Q: What is the target, and where does the binder sit?

A: It is an antibiotic biosynthesis monooxygenase from Sphingobacterium. The site spans strands and loops, mixing charged and hydrophobic side chains. All structures and binding effects discussed here are computed, not measured.

Q: The target sequence is: MKIITRIWHGITKKEDADAYLNYLFDTGIKDYRSIKGNLSTKVLRRIDHDICHFMAITEWDSVNSIQEFAGETFEKARYYKEDKKYLLEFEEYVTHFETYVID

The starting 91-residue minibinder is: SSAAFAAFLGPGGRRVFNLGDFILEVPEAEAPNSFRAVIKRDGKPVQEDSIRASSAEEFYRQVKEILARFEGVSADMKRLLARLFDLYARQ

Structure prediction before any mutation:
Amino acid sequence: MKIITRIWHGITKKEDADAYLNYLFDTGIKDYRSIKGNLSTKVLRRIDHDICHFMAITEWDSVNSIQEFAGETFEKARYYKEDKKYLLEFEEYVTHFETYVID
Amino acid sequence: SSAAFAAFLGPGGRRVFNLGDFILEVPEAEAPNSFRAVIKRDGKPVQEDSIRASSAEEFYRQVKEILARFEGVSADMKRLLARLFDLYARQ
Repeated sequence: MKIITRIWHGITKKEDADAYLNYLFDTGIKDYRSIKGNLSTKVLRRIDHDICHFMAITEWDSVNSIQEFAGETFEKARYYKEDKKYLLEFEEYVTHFETYVID
Repeated sequence: SSAAFAAFLGPGGRRVFNLGDFILEVPEAEAPNSFRAVIKRDGKPVQEDSIRASSAEEFYRQVKEILARFEGVSADMKRLLARLFDLYARQ
């Protein structure tokens, strides 16, 4: 089984950091965790002056499982209705990595 | 890997920036170092500009100039986005 790491990045105003984190938990994070093939979900946040960086780092057991979340063209980011209230950019693609675990 | 690791423009080739009531879209380049910057409202183009750049610094300098001239966006949003573009220019 090849574990695939999918990384999404987003940027908001600093003032929106808490509101957007809550929105992520209600939307993307909730949907990730509802899929059996999602092996883990982490959200990272870093405030840098006027902006806040977010990263969703997810691990998946297969492309098929990712496609249950993201659709057939799974390399594209999936955005939710109110992302436009918070995000300063809509990155079109998310990155996918082969995952190697070191004990 | 995807075009997300492209040297100076970031992932995917196509960029979409949130201007509030407008968006600024830069489609994937169809020719080397030649880009169109399209500002849209409700999916309809309201302004197009040409950018010719061979580095992230040149590209984002021109994007900032386009944004600065655009009257549909608040000064505060222009300032915020200019700082974001400065971060991207260093990639």

How do they meet?

A: The binder's first strand runs along the target loop containing L88, E89, F90 and E92, while its third helix lies against target I11, K13, H49 and D50. This design is the reference until a better candidate replaces it.

Q: What comes of changing the binder's F to L at position 5, R to I at 15 and R to N at 83?

A: Predicted affinity falls sharply. The first helix loses its packing against target T95 and F97, salt bridges to target E89 and D50 give way to packing and a hydrogen bond, and the binder shifts. Any of these could contribute.

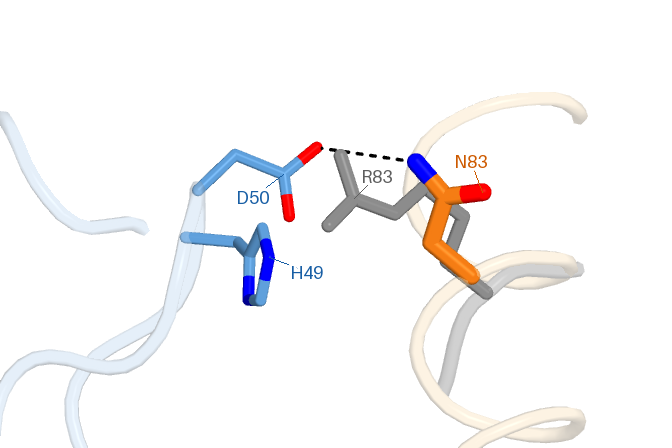
R to N at position 83, with the old side chain gray, the new one orange, and target H49 and D50 blue. These views use one predicted model apiece and draw its polar contacts as dashes; the text counts only contacts that most of the models share.

Q: And R to Y at position 14, R to H at 15 and Y to L at 88?

A: These are predicted to be severely damaging, and the binder cannot be placed reliably. The arginines normally pair with target E92 and E89, and the tyrosine hydrogen-bonds to E89, so this acidic loop probably loses useful partners.

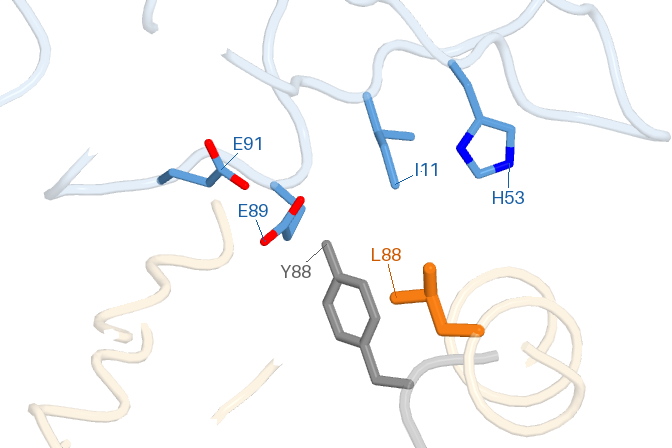
Y to L at position 88, near target I11, H53, E89 and E91.

Q: What about G to F at position 12 and S to R at 54?

A: The pair is predicted to be tolerated, without gain, so the reference stands. The binder shifts, but neither loop position holds a lasting target contact before or after.

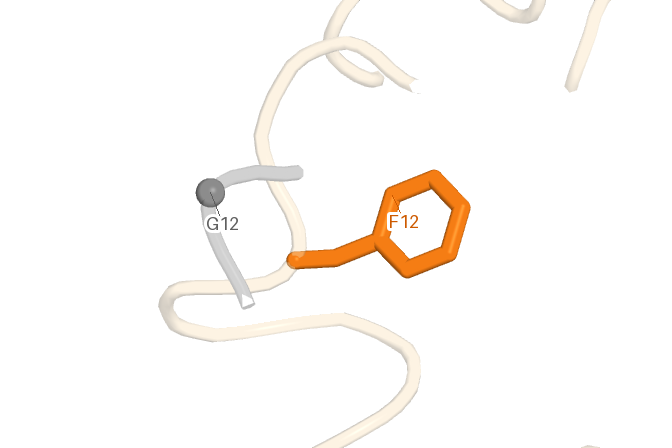
G to F at position 12, with the old binder overlaid on the new pose.

Q: How about R to H at position 14, F to Y at 17 and L to K at 80?

A: They are predicted to impair binding greatly, leaving no trustworthy arrangement. Possible causes include losing the salt bridge to target E92 and putting a positive charge where leucine rests against target K13 and L88.

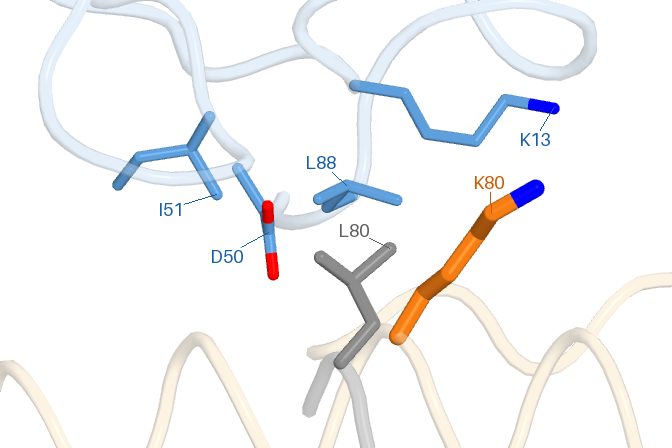
L to K at position 80, beside target K13, D50, I51 and L88.

Q: R to D at position 15, with N to V at 18?

A: Predicted affinity falls steeply, and the binder's placement becomes uncertain. Aspartate may repel target E89, while valine cannot reproduce asparagine's side-chain hydrogen bonds to the backbone of target K84 and L87.

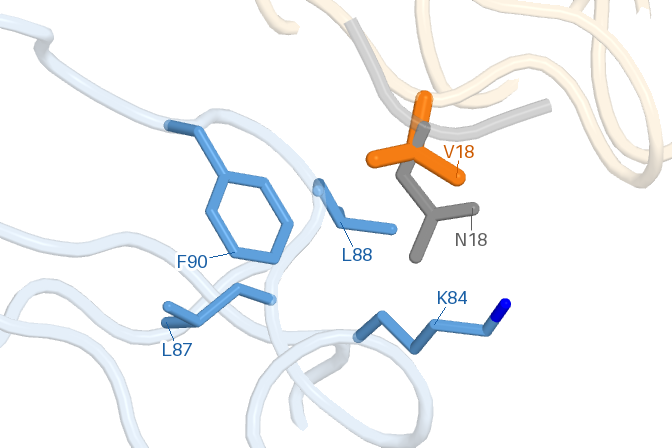
N to V at position 18, near target K84, L87, L88 and F90.

Q: What of M to R at position 77 and L to I at 84?

A: This candidate is predicted to improve binding and becomes the reference. Both third-helix positions gain contact with target L88, as does binder L81, and isoleucine retains target I11. As the binder shifts, its L80 leaves target L88 and its Y88 leaves target I11. Fuller packing around target L88 may explain the gain.

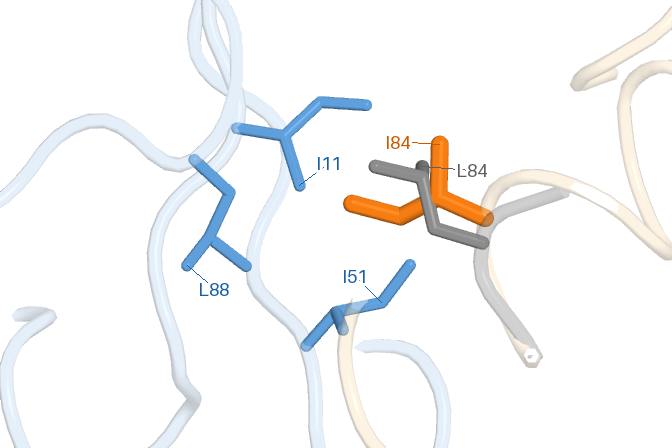
L to I at position 84, beside target I11, I51 and L88.

Q: And F to Q at position 5, S to T at 55 and D to E at 76?

A: Predicted affinity rises, and all three are carried forward. The longer glutamate reaches from the third helix to form a salt bridge with target K13, despite target E15 nearby. Glutamine gives up phenylalanine's contacts, by now with target H9, H53 and M55, while loop position 55 stays off the interface. Binder V16 gains packing with target E92, and binder I23 with target F90. No substitution can be credited alone.

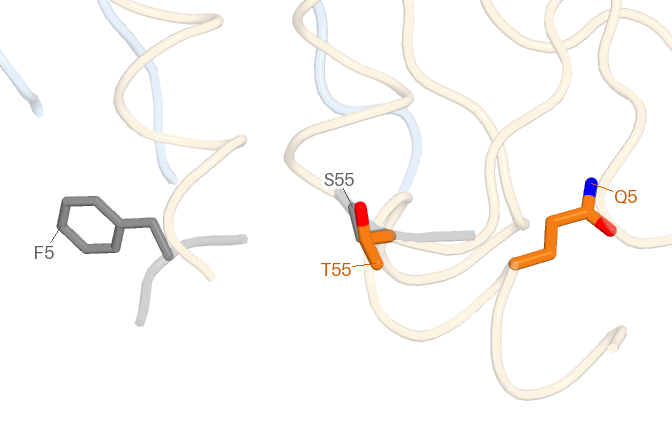
F to Q at position 5 and S to T at 55, with the old binder overlaid on the new pose.

Q: What about F to Y at position 17 and Y to Q at 88?

A: The pair is predicted to be damaging. Both positions still touch target E89, but glutamine keeps only the hydrogen bond, without the ring's packing. Binder R15 also loses its salt bridge there, which new contacts between binder R83 and target D48 apparently cannot offset.

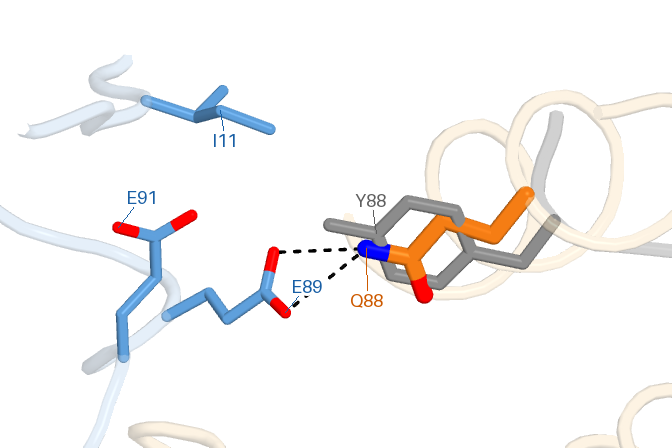
Y to Q at position 88, near target I11, E89 and E91.

Q: R to H at position 15, with L to D at 80?

A: Predicted affinity falls a long way. Histidine hydrogen-bonds to target E89 but forfeits the salt bridge. Aspartate loses leucine's contact with target D50, plausibly through repulsion, and binder R79 stops pairing with that residue too.

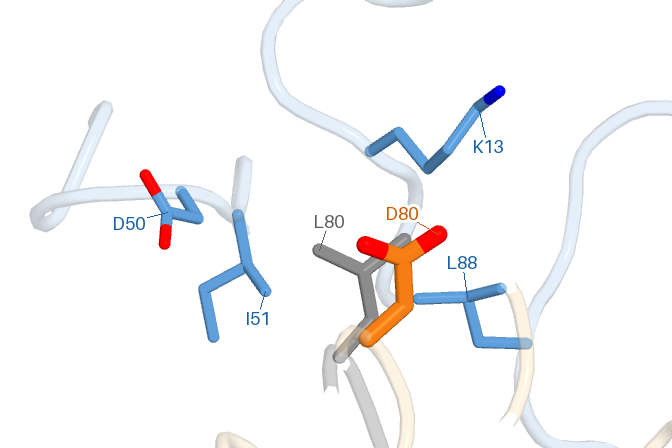
L to D at position 80, beside target K13, D50, I51 and L88.

Q: How do R to M at position 15 and L to W at 81 fare?

A: They are predicted to impair binding severely. Tryptophan still lies against target L88, but methionine lets go of target E89. Binder F17 loses that residue too, and binder R14 its salt bridge to target E92, suggesting a loosened strand.

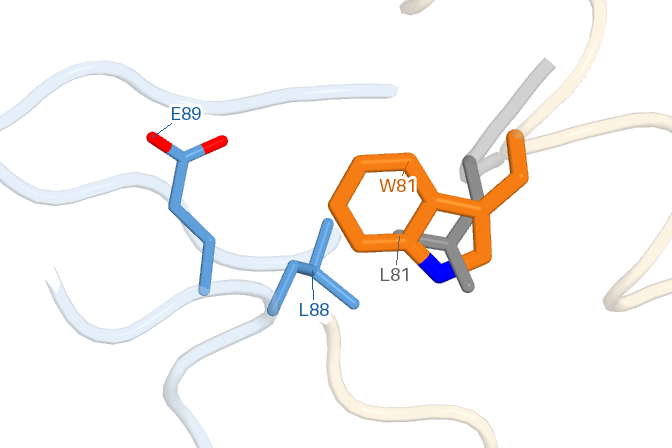
L to W at position 81, near target L88 and E89.

Q: And V to L at position 26 with P to S at 27?

A: This pair is predicted to be advantageous and joins the reference. Neither second-strand position steadily touches the target, so direct contacts offer no explanation. The effect may be indirect: binder R83 trades packing against target I51 for a salt bridge to target D48 and a hydrogen bond to target H49.

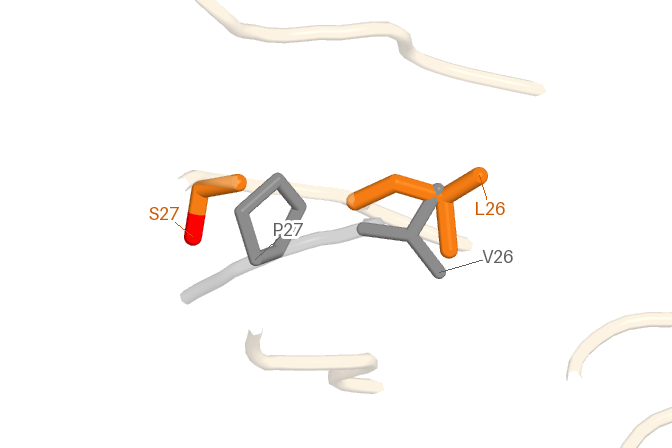
V to L at position 26 and P to S at 27.

Q: What of N to Y at position 18, R to Y at 77 and L to R at 81?

A: The set is predicted to be highly damaging, and no dependable complex emerges. Position 77 only grazes the target beforehand, so likelier causes are losing asparagine's bonds to the target backbone and bringing charge against target L88.

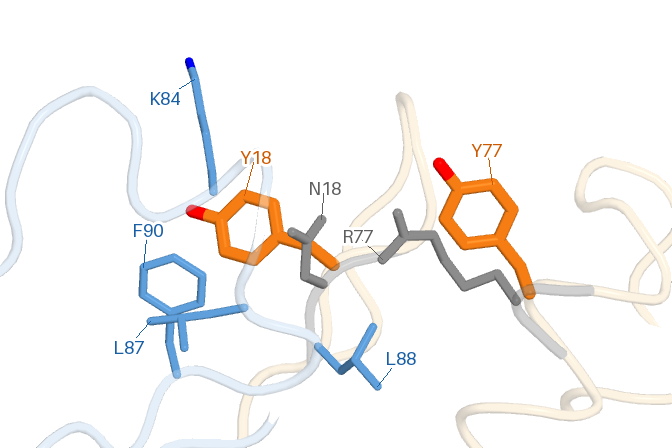
N to Y at position 18 and R to Y at 77, near target K84, L87, L88 and F90.

Q: L to W at position 80, with I to L at 84?

A: Predicted affinity falls heavily. Tryptophan adds contact with target E15, but leucine at 84 loses target L88, and binder R83 separates from target D48. The bulky ring may disturb how the helix sits.

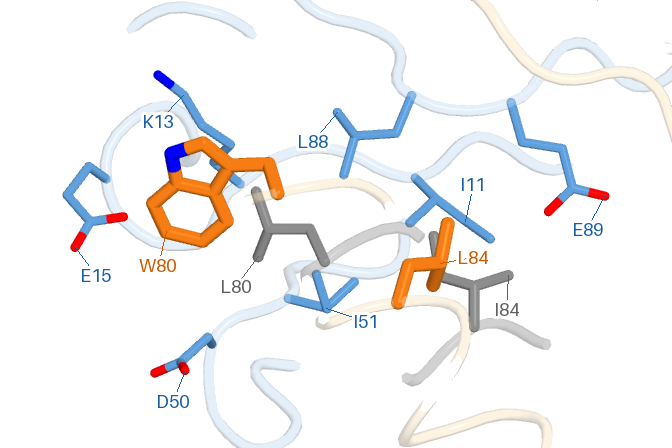
L to W at position 80 and I to L at 84, with target residues including I11, K13, E15 and L88.

Q: What about V to L at position 16 and E to W at 76?

A: Predicted affinity is essentially unchanged, and the reference stays. Leucine loses packing with target F90 but preserves the backbone hydrogen bond to it. Tryptophan leans against target K13, perhaps compensating for the lost salt bridge.

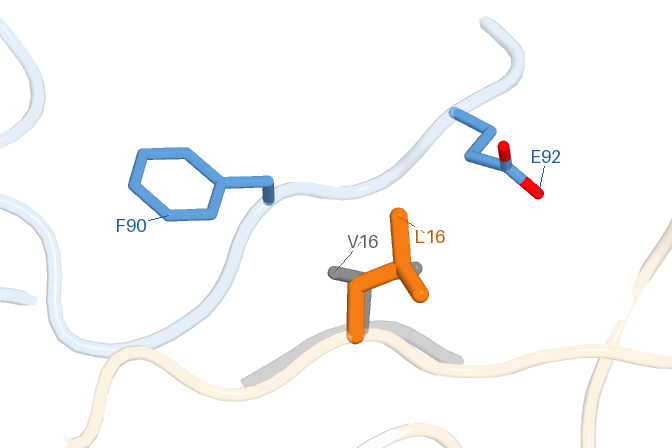
V to L at position 16, beside target F90 and E92.

Q: And F to Y at position 17 with R to K at 83?

A: Together they are predicted to impair binding. Tyrosine adds a hydrogen bond to target E89, but lysine holds only target D50, whereas arginine's broader head also engages D48 and H49. Binder E76 and L80 lose contacts too. Charge alone may not suffice at 83.

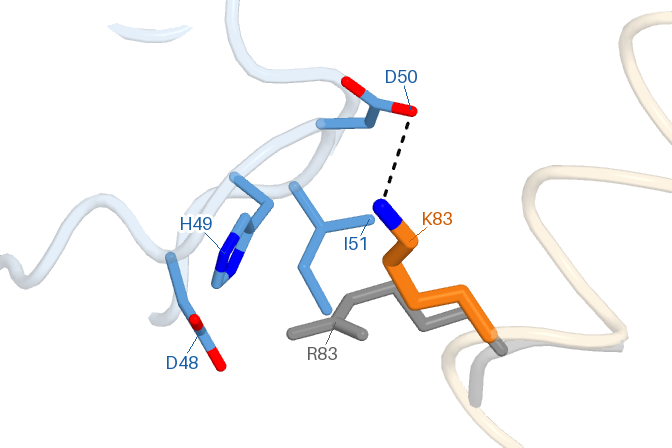
R to K at position 83, near target D48, H49, D50 and I51.

Q: How about R to N at position 15 and Y to N at 88?

A: Predicted affinity falls. Both asparagines hydrogen-bond to target E89, but these short, neutral side chains seem unable to replace arginine's salt bridge and tyrosine's packing.

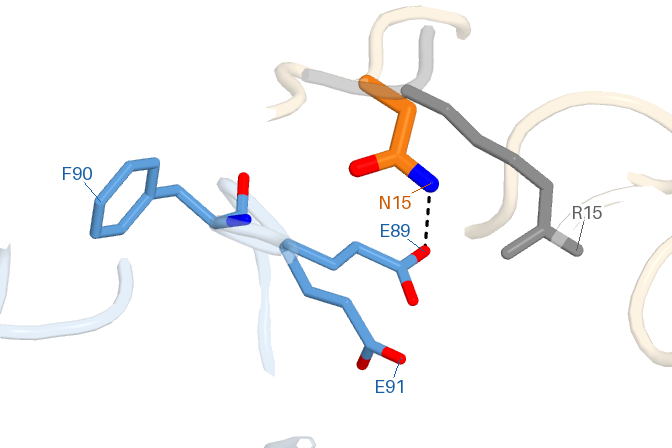
R to N at position 15, beside target E89, F90 and E91.

Q: Which candidate is best overall?

A: The one carrying Q5, L26, S27, T55, E76, R77 and I84. Its predicted binding is far better than the start's, and its interface is modelled with confidence.

Its sequence is: SSAAQAAFLGPGGRRVFNLGDFILELSEAEAPNSFRAVIKRDGKPVQEDSIRASTAEEFYRQVKEILARFEGVSAERKRLLARIFDLYARQ

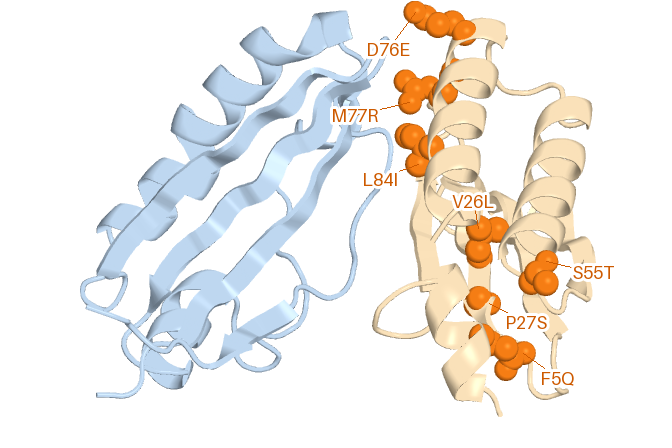
The final complex, with the target pale blue, the binder pale orange and side chains differing from the start as orange spheres.

Q: What does this target want from a binder?

A: The predictions favor a strand bonded to the backbone of target L88 and F90. On that strand, they favor arginines at 14 and 15 for target E92 and E89, valine or leucine at 16, phenylalanine at 17, and asparagine at 18 for the backbone of target K84 and L87.

On the binder's third helix, they favor aliphatic L80, L81 and I84 around target L88, arginine at 83 for target D48, H49 and D50, and tyrosine at 88 against target E89. Position 76 appears able to meet target K13 through either charge or packing.

They argue against removing those arginines, replacing binder N18 or Y88, or putting charge or bulky rings at 80 and 81. Because the substitutions come in groups, each single-position preference remains an inference.